Student: The target is the BRCT domain of DNA ligase from Leptospira borgpetersenii serovar Hardjo-bovis.

Target sequence: SDQQPFAGQSWCVTGSFENFQPRDKAMDLVVYYGGRKVSAVSSKTTHLLAGPGAGSKLEKANELGIVVYNEKQFLDLLKSLKINFKNTI

Starting nanobody: EVQLVESGGGLVQPGGSLRLSCAASGFTFSTALMSWVRQAPGKGLEWIGRIDGISKINYNPSLKSLVTISRDNSKNTLYLQMNSLRAEDTATYYCARIEADYDGLLQIWGQGTTVTVSS

Backbone model:
């Protein structure tokens, strides 16, 4: 993609999602639009996408100041960026 | 070149309020992940909060009742509102841009602005 709204961001995903099955489809969008997928919440993580069942990863994200989105907030973000994920990937 | 210039620091009485600004240039501000960090004299760095391009924020829990971070993407400006200031809030306050790359996180800092809380 020519647009890279996720450039400079590293996203981790945890929990379950209604609109992303498997959940890695959400991270595929992040990568497609210039971001990075990371497998752990760490000091190298900028954003966490957290569904139900997030548990200790959510707590760690808040300790590290990582920006946290739930599924609705992520969908709203995609809409604000004009990303129609059903047609993009 | 990325430039971040903080302003608005100064002397303030305990219980007072202060609004800091950070003027940004040299990058696309509207999508950038930004942060405020402070360093009290003789102490380590303490993060205050991070805000992404659409104003989703995570605050340091110990400070969130005292501070509000905001941004105006049309003016390429980041703000820190501080209220009910105490002597322990005396510090140099830095604006930072946070960017993830292949090697981890890159943070680019401004020069800082000094806030002194004293009678």

Tutor: Every structure and binding change here is a computer prediction, not a measurement.

Student: Numbering each chain sequentially, what happens with isoleucine in place of the nanobody's Thr31 and methionine in place of Lys56?

Tutor: Predicted binding is stronger, making this mutant the running best. Met56 keeps the lysine's packing against target Tyr69 and Gln73 but loses its contact with Val67 and hydrogen bond to the Val68 backbone. Ile31, like the threonine, only grazes the target, and binder Asp101 loses its backbone hydrogen bond to target Arg36. An uncharged chain may suit the tyrosine ring, though either mutation could be responsible.

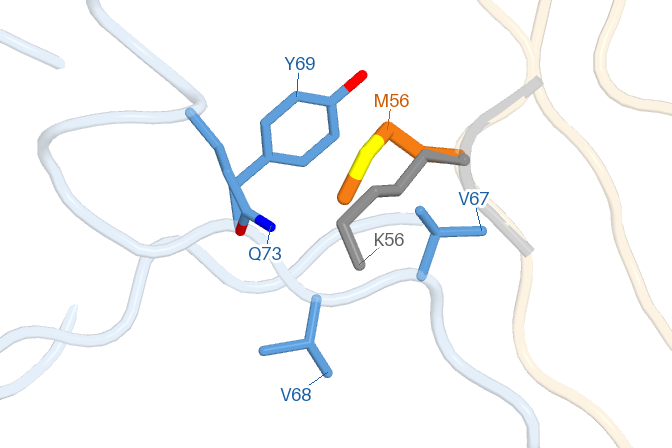
Methionine (orange) in place of Lys56 (gray), with target Val67, Val68, Tyr69 and Gln73 in blue. Throughout, dashed lines are the polar contacts of just the one model drawn; a bond that most other predictions lack is treated as absent in the text.

Student: What about serine in place of both Arg50 and Glu99?

Tutor: Computed binding goes down sharply. Arg50 brushes target Thr45 and Leu64 through Val67, whereas serine reaches only Gly65 and Val67. Ser99 loosens the packing on target Gly8. Both serines may be too short.

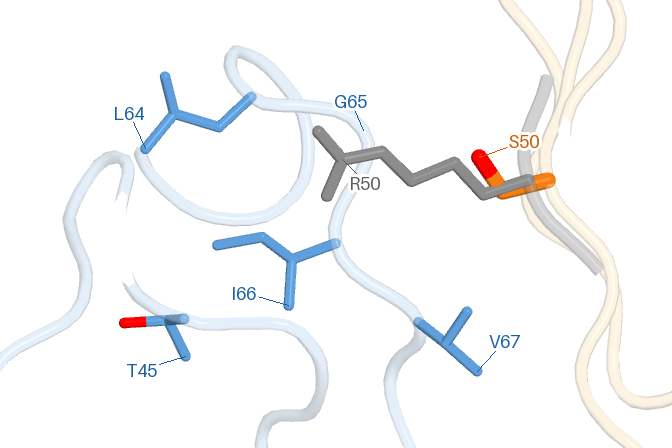
Serine in place of Arg50, with target Thr45 and Leu64 through Val67.

Student: Threonine in place of Asp52, with tyrosine in place of Met56?

Tutor: This scores far below the running best, with no reliable binding arrangement. Asp52 hydrogen-bonds to target His47 and Tyr69, and Met56 rests on that same tyrosine, so both mutations may disturb one patch.

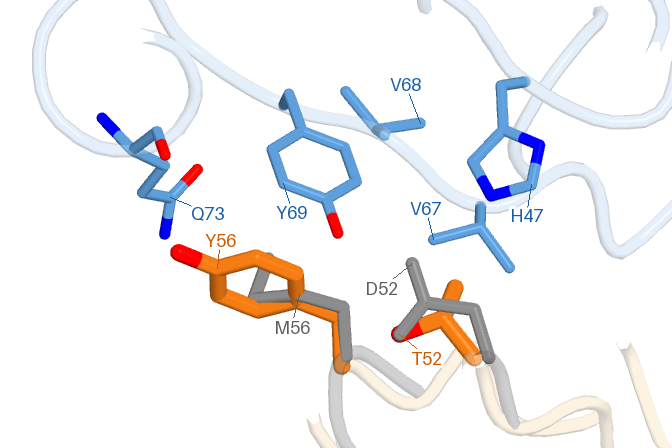
Threonine in place of Asp52 and tyrosine in place of Met56, overlaid on the earlier pose by target His47, Tyr69 and Gln73.

Student: And valine in place of Ile54, glycine in place of Asp101 and aspartate in place of Tyr102?

Tutor: That mutant is predicted to bind more tightly, and all three mutations carry forward. In CDR3, Asp102 forms a salt bridge with target Arg36, which the tyrosine only skimmed, as position 101 still does. Val54 keeps target Leu77 but gives up Tyr69, and binder Glu99 eases off target Gly8. Pairing opposite charges plausibly outweighs those losses, although its effect is not isolated.

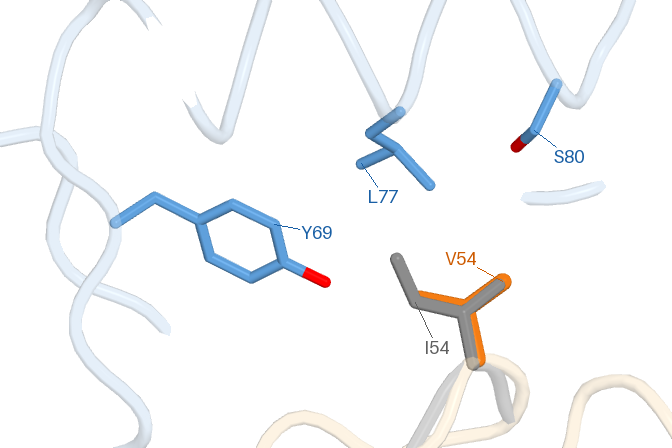
Valine in place of Ile54, with target Tyr69, Leu77 and Ser80.

Student: How about asparagine in place of Arg50 and lysine in place of Asn58?

Tutor: Predicted binding is weaker than for the new running best. Asn50 trades packing on target Gly65 for a hydrogen bond to its backbone. Lys58 still bonds to target Asn62 and adds packing on Val67, but loses the bond to the Ile66 backbone, which may be part of the cost.

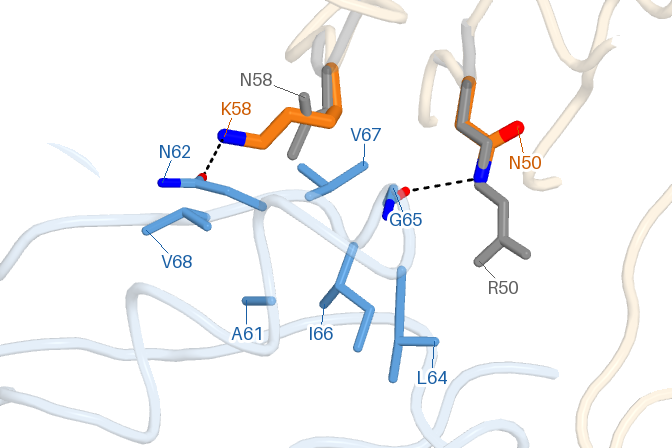
Asparagine in place of Arg50 and lysine in place of Asn58, with target Asn62, Gly65, Ile66 and Val67.

Student: Arginine in place of Ile31, plus proline in place of Met56?

Tutor: Computed binding drops steeply, and the nanobody's placement is uncertain. Proline may sacrifice the packing on target Tyr69 and Gln73 while distorting the CDR2 backbone.

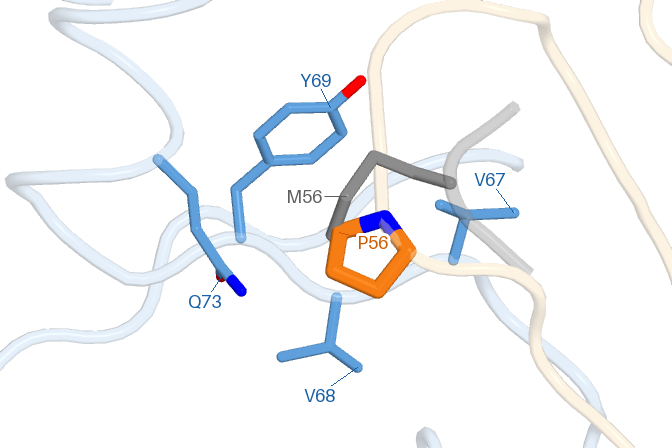
Proline in place of Met56, overlaid on the earlier pose by target Tyr69 and Gln73.

Student: What of valine in place of Asn58, asparagine in place of Ile98 and tryptophan in place of Gly101?

Tutor: They are expected to reduce affinity greatly, and no dependable complex emerges. Valine's side chain cannot reproduce Asn58's hydrogen bonds to target Asn62 and Ile66. Ile98 and Gly101 hardly meet the target, but replacing them could reshape CDR3.

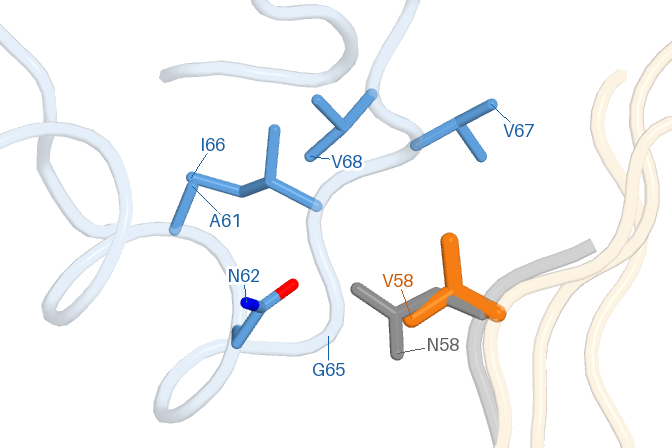
Valine in place of Asn58, overlaid on the earlier pose by target Asn62, Gly65 and Ile66.

Student: Suppose we have valine in place of Asp52, tyrosine in place of Asp102 and glutamine in place of Gly104.

Tutor: Predicted binding is much weaker. The new contacts are unclear, but the mutant lacks the carboxylates that engaged target His47, Tyr69 and Arg36, a likely cost.

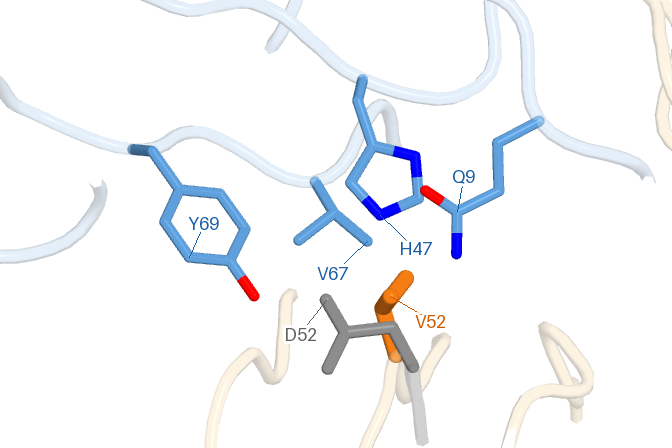
Valine in place of Asp52, overlaid on the earlier pose by target His47 and Tyr69.

Student: Arginine in place of Ile31 again, now with isoleucine in place of Met56?

Tutor: Computed binding goes down. Arg31 gains a hydrogen bond to target Gln3 and packing on Pro5, while Ile56 adds target Val67 to methionine's partners. Elsewhere, binder Asp52 and Glu99 gain packing, though Leu105 loses target Thr46. These mostly added contacts do not explain the decline.

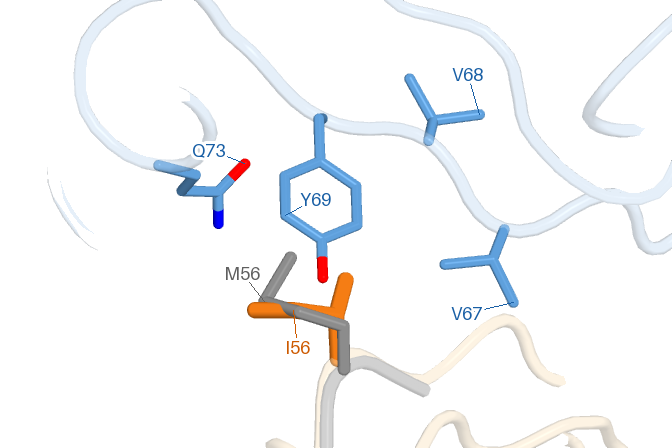
Isoleucine in place of Met56, with target Val67, Tyr69 and Gln73.

Student: And threonine in place of both Arg50 and Ile98?

Tutor: The mutant is predicted to bind more weakly. Arg50 sits against target Gly65, which Thr50 merely brushes, and Thr98 loses isoleucine's light touch on target Gly8 and Thr46. Binder Glu99 regains its packing on Gly8, apparently without compensating.

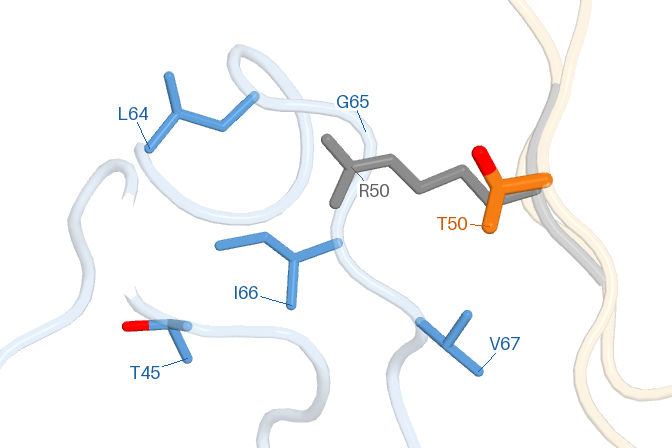
Threonine in place of Arg50, with target Thr45, Gly65 and Val67.

Student: What comes of serine in place of Leu33 and tryptophan in place of Gly104?

Tutor: It scores far below the running best and cannot be positioned with confidence. Serine probably forfeits leucine's packing on target Thr46, and tryptophan may not fit where glycine passes target Lys44.

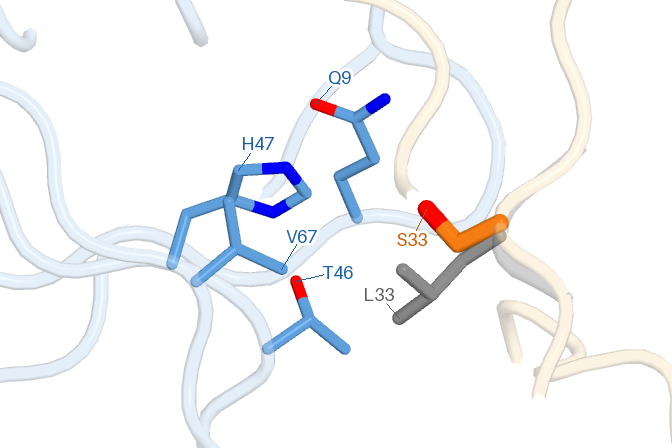
Serine in place of Leu33, overlaid on the earlier pose by target Thr46 and His47.

Student: Proline in place of Gly104, with glutamine in place of Leu105?

Tutor: Computed binding falls a long way. Leu105 lay against target Ser43, Lys44 and Thr46, but neither new residue holds a lasting contact. Binder Asp102 also loses its salt bridge to target Arg36, suggesting that the disruption spreads along CDR3.

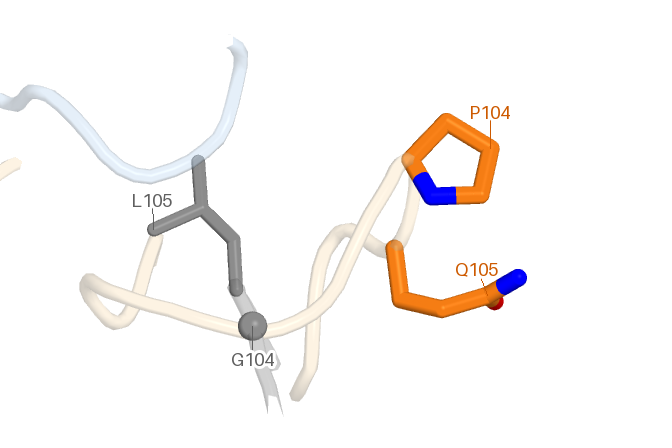
Proline in place of Gly104 and glutamine in place of Leu105, with the old binder overlaid on the new pose and no target residue near enough to draw.

Student: How about aspartate in place of Leu33, tryptophan in place of Val54 and serine in place of Ala100?

Tutor: A large loss of affinity is expected, with the geometry unresolved. Leu33 and Val54 cover target Thr46 and Leu77, respectively. Ala100 nestles against target Gln9 and Ser10, bonding backbone to backbone with Gly8. Added charge, bulk or polarity could upset these fits.

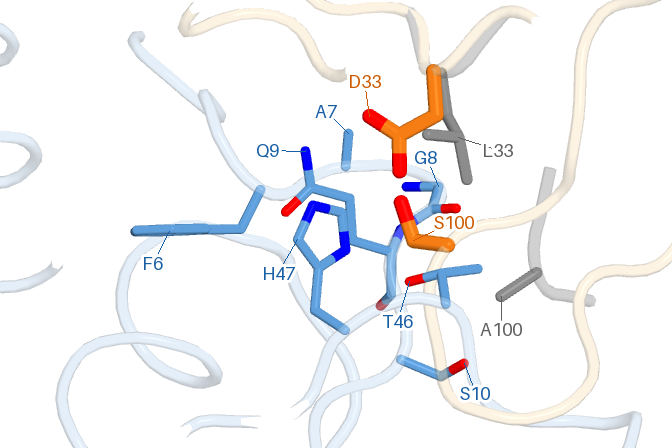
Aspartate in place of Leu33 and serine in place of Ala100, overlaid on the earlier pose by target Gly8, Gln9, Ser10 and Thr46.

Student: Leucine in place of Asn58, glutamate in place of Gly101 and aspartate in place of Gly104?

Tutor: This mutant is predicted to bind far more weakly, without a trustworthy pose. Leucine approximates asparagine's size but lacks the amide that suits target Asn62 and the Ile66 backbone. Losing both glycines may also restrict CDR3.

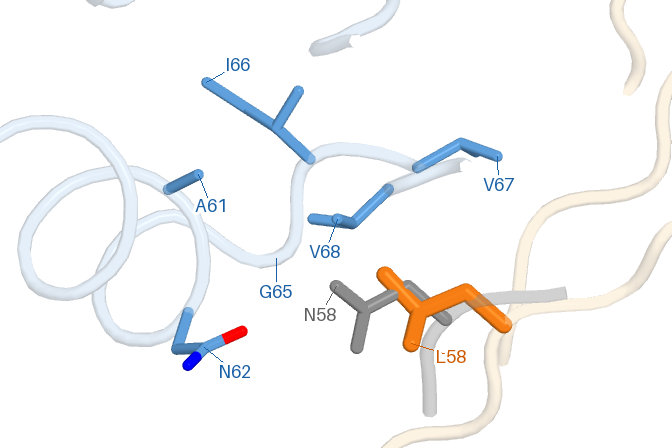
Leucine in place of Asn58, with target Asn62, Gly65 and Ile66.

Student: What about glutamate in place of Arg50, and histidine in place of both Ala100 and Asp102?

Tutor: Predicted binding is much weaker, and how the chains meet is uncertain. His100 may crowd target Gly8 through Ser10, His102 offers target Arg36 no negative charge, and Glu50 reverses the charge beside target Gly65.

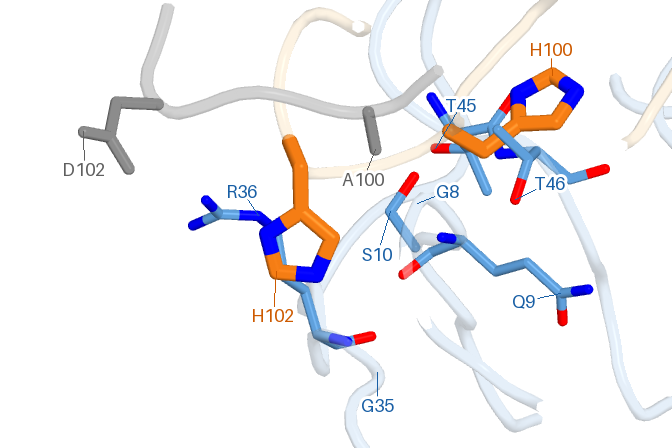
Histidine in place of Ala100 and Asp102, overlaid on the earlier pose by target Gly8, Gln9, Ser10 and Arg36.

Student: And glycine in place of Asp52, tyrosine in place of Ile98 and alanine in place of Glu99?

Tutor: Computed binding goes down heavily, leaving no convincing arrangement. Glycine has no side chain to bond with target His47 and Tyr69, and the other mutations may unsettle CDR3 near target Gly8.

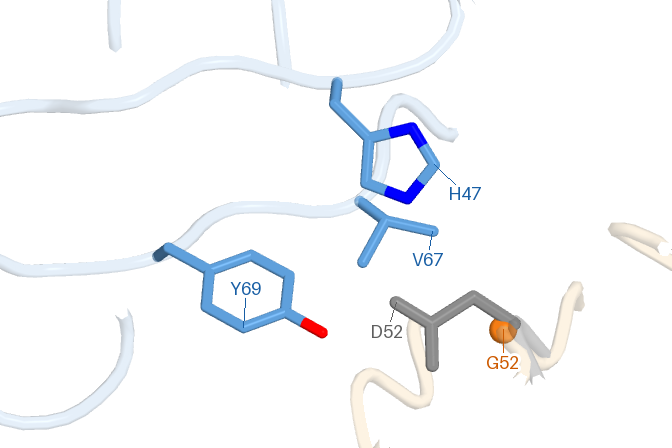
Glycine in place of Asp52, overlaid on the earlier pose by target His47, Val67 and Tyr69.

Student: Which design comes out best overall?

Tutor: The one carrying Ile31, Val54, Met56, Gly101 and Asp102. It is predicted to bind far more tightly than the start, with a confidently modelled interface.

Final sequence: EVQLVESGGGLVQPGGSLRLSCAASGFTFSIALMSWVRQAPGKGLEWIGRIDGVSMINYNPSLKSLVTISRDNSKNTLYLQMNSLRAEDTATYYCARIEAGDDGLLQIWGQGTTVTVSS

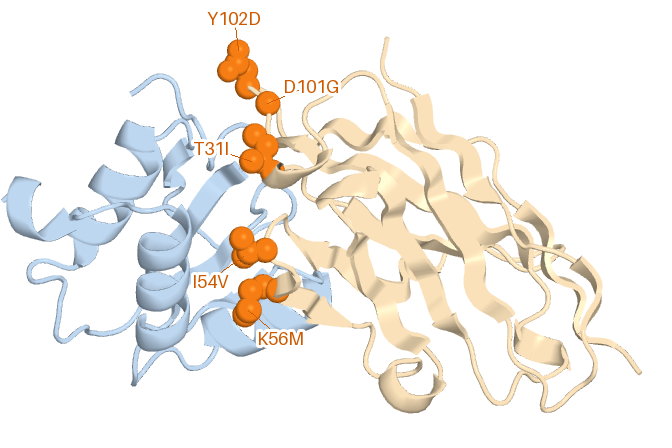
The final complex, with the target pale blue, the binder pale orange and side chains that differ from the start as orange spheres.

Student: So what does this target want from a binder?

Tutor: The predictions favor well-placed polar groups: Asp52 for target His47 and Tyr69, Asn58 for target Asn62 and the Ile66 backbone, and a negative charge at 102 for target Arg36.

Around these, they favor nonpolar packing, with Leu33 on target Thr46, Val54 on Leu77, Met56 on Tyr69 and Gln73, and Leu105 on Ser43, Lys44 and Thr46. The binder's large Trp47 and Arg50 cover target Gly65, while small Ala100 pairs its backbone with target Gly8.

They disfavor removing those polar groups, shortening Arg50, making the leucines polar or replacing Gly104. Because the mutations come in groups, each of these preferences remains an inference.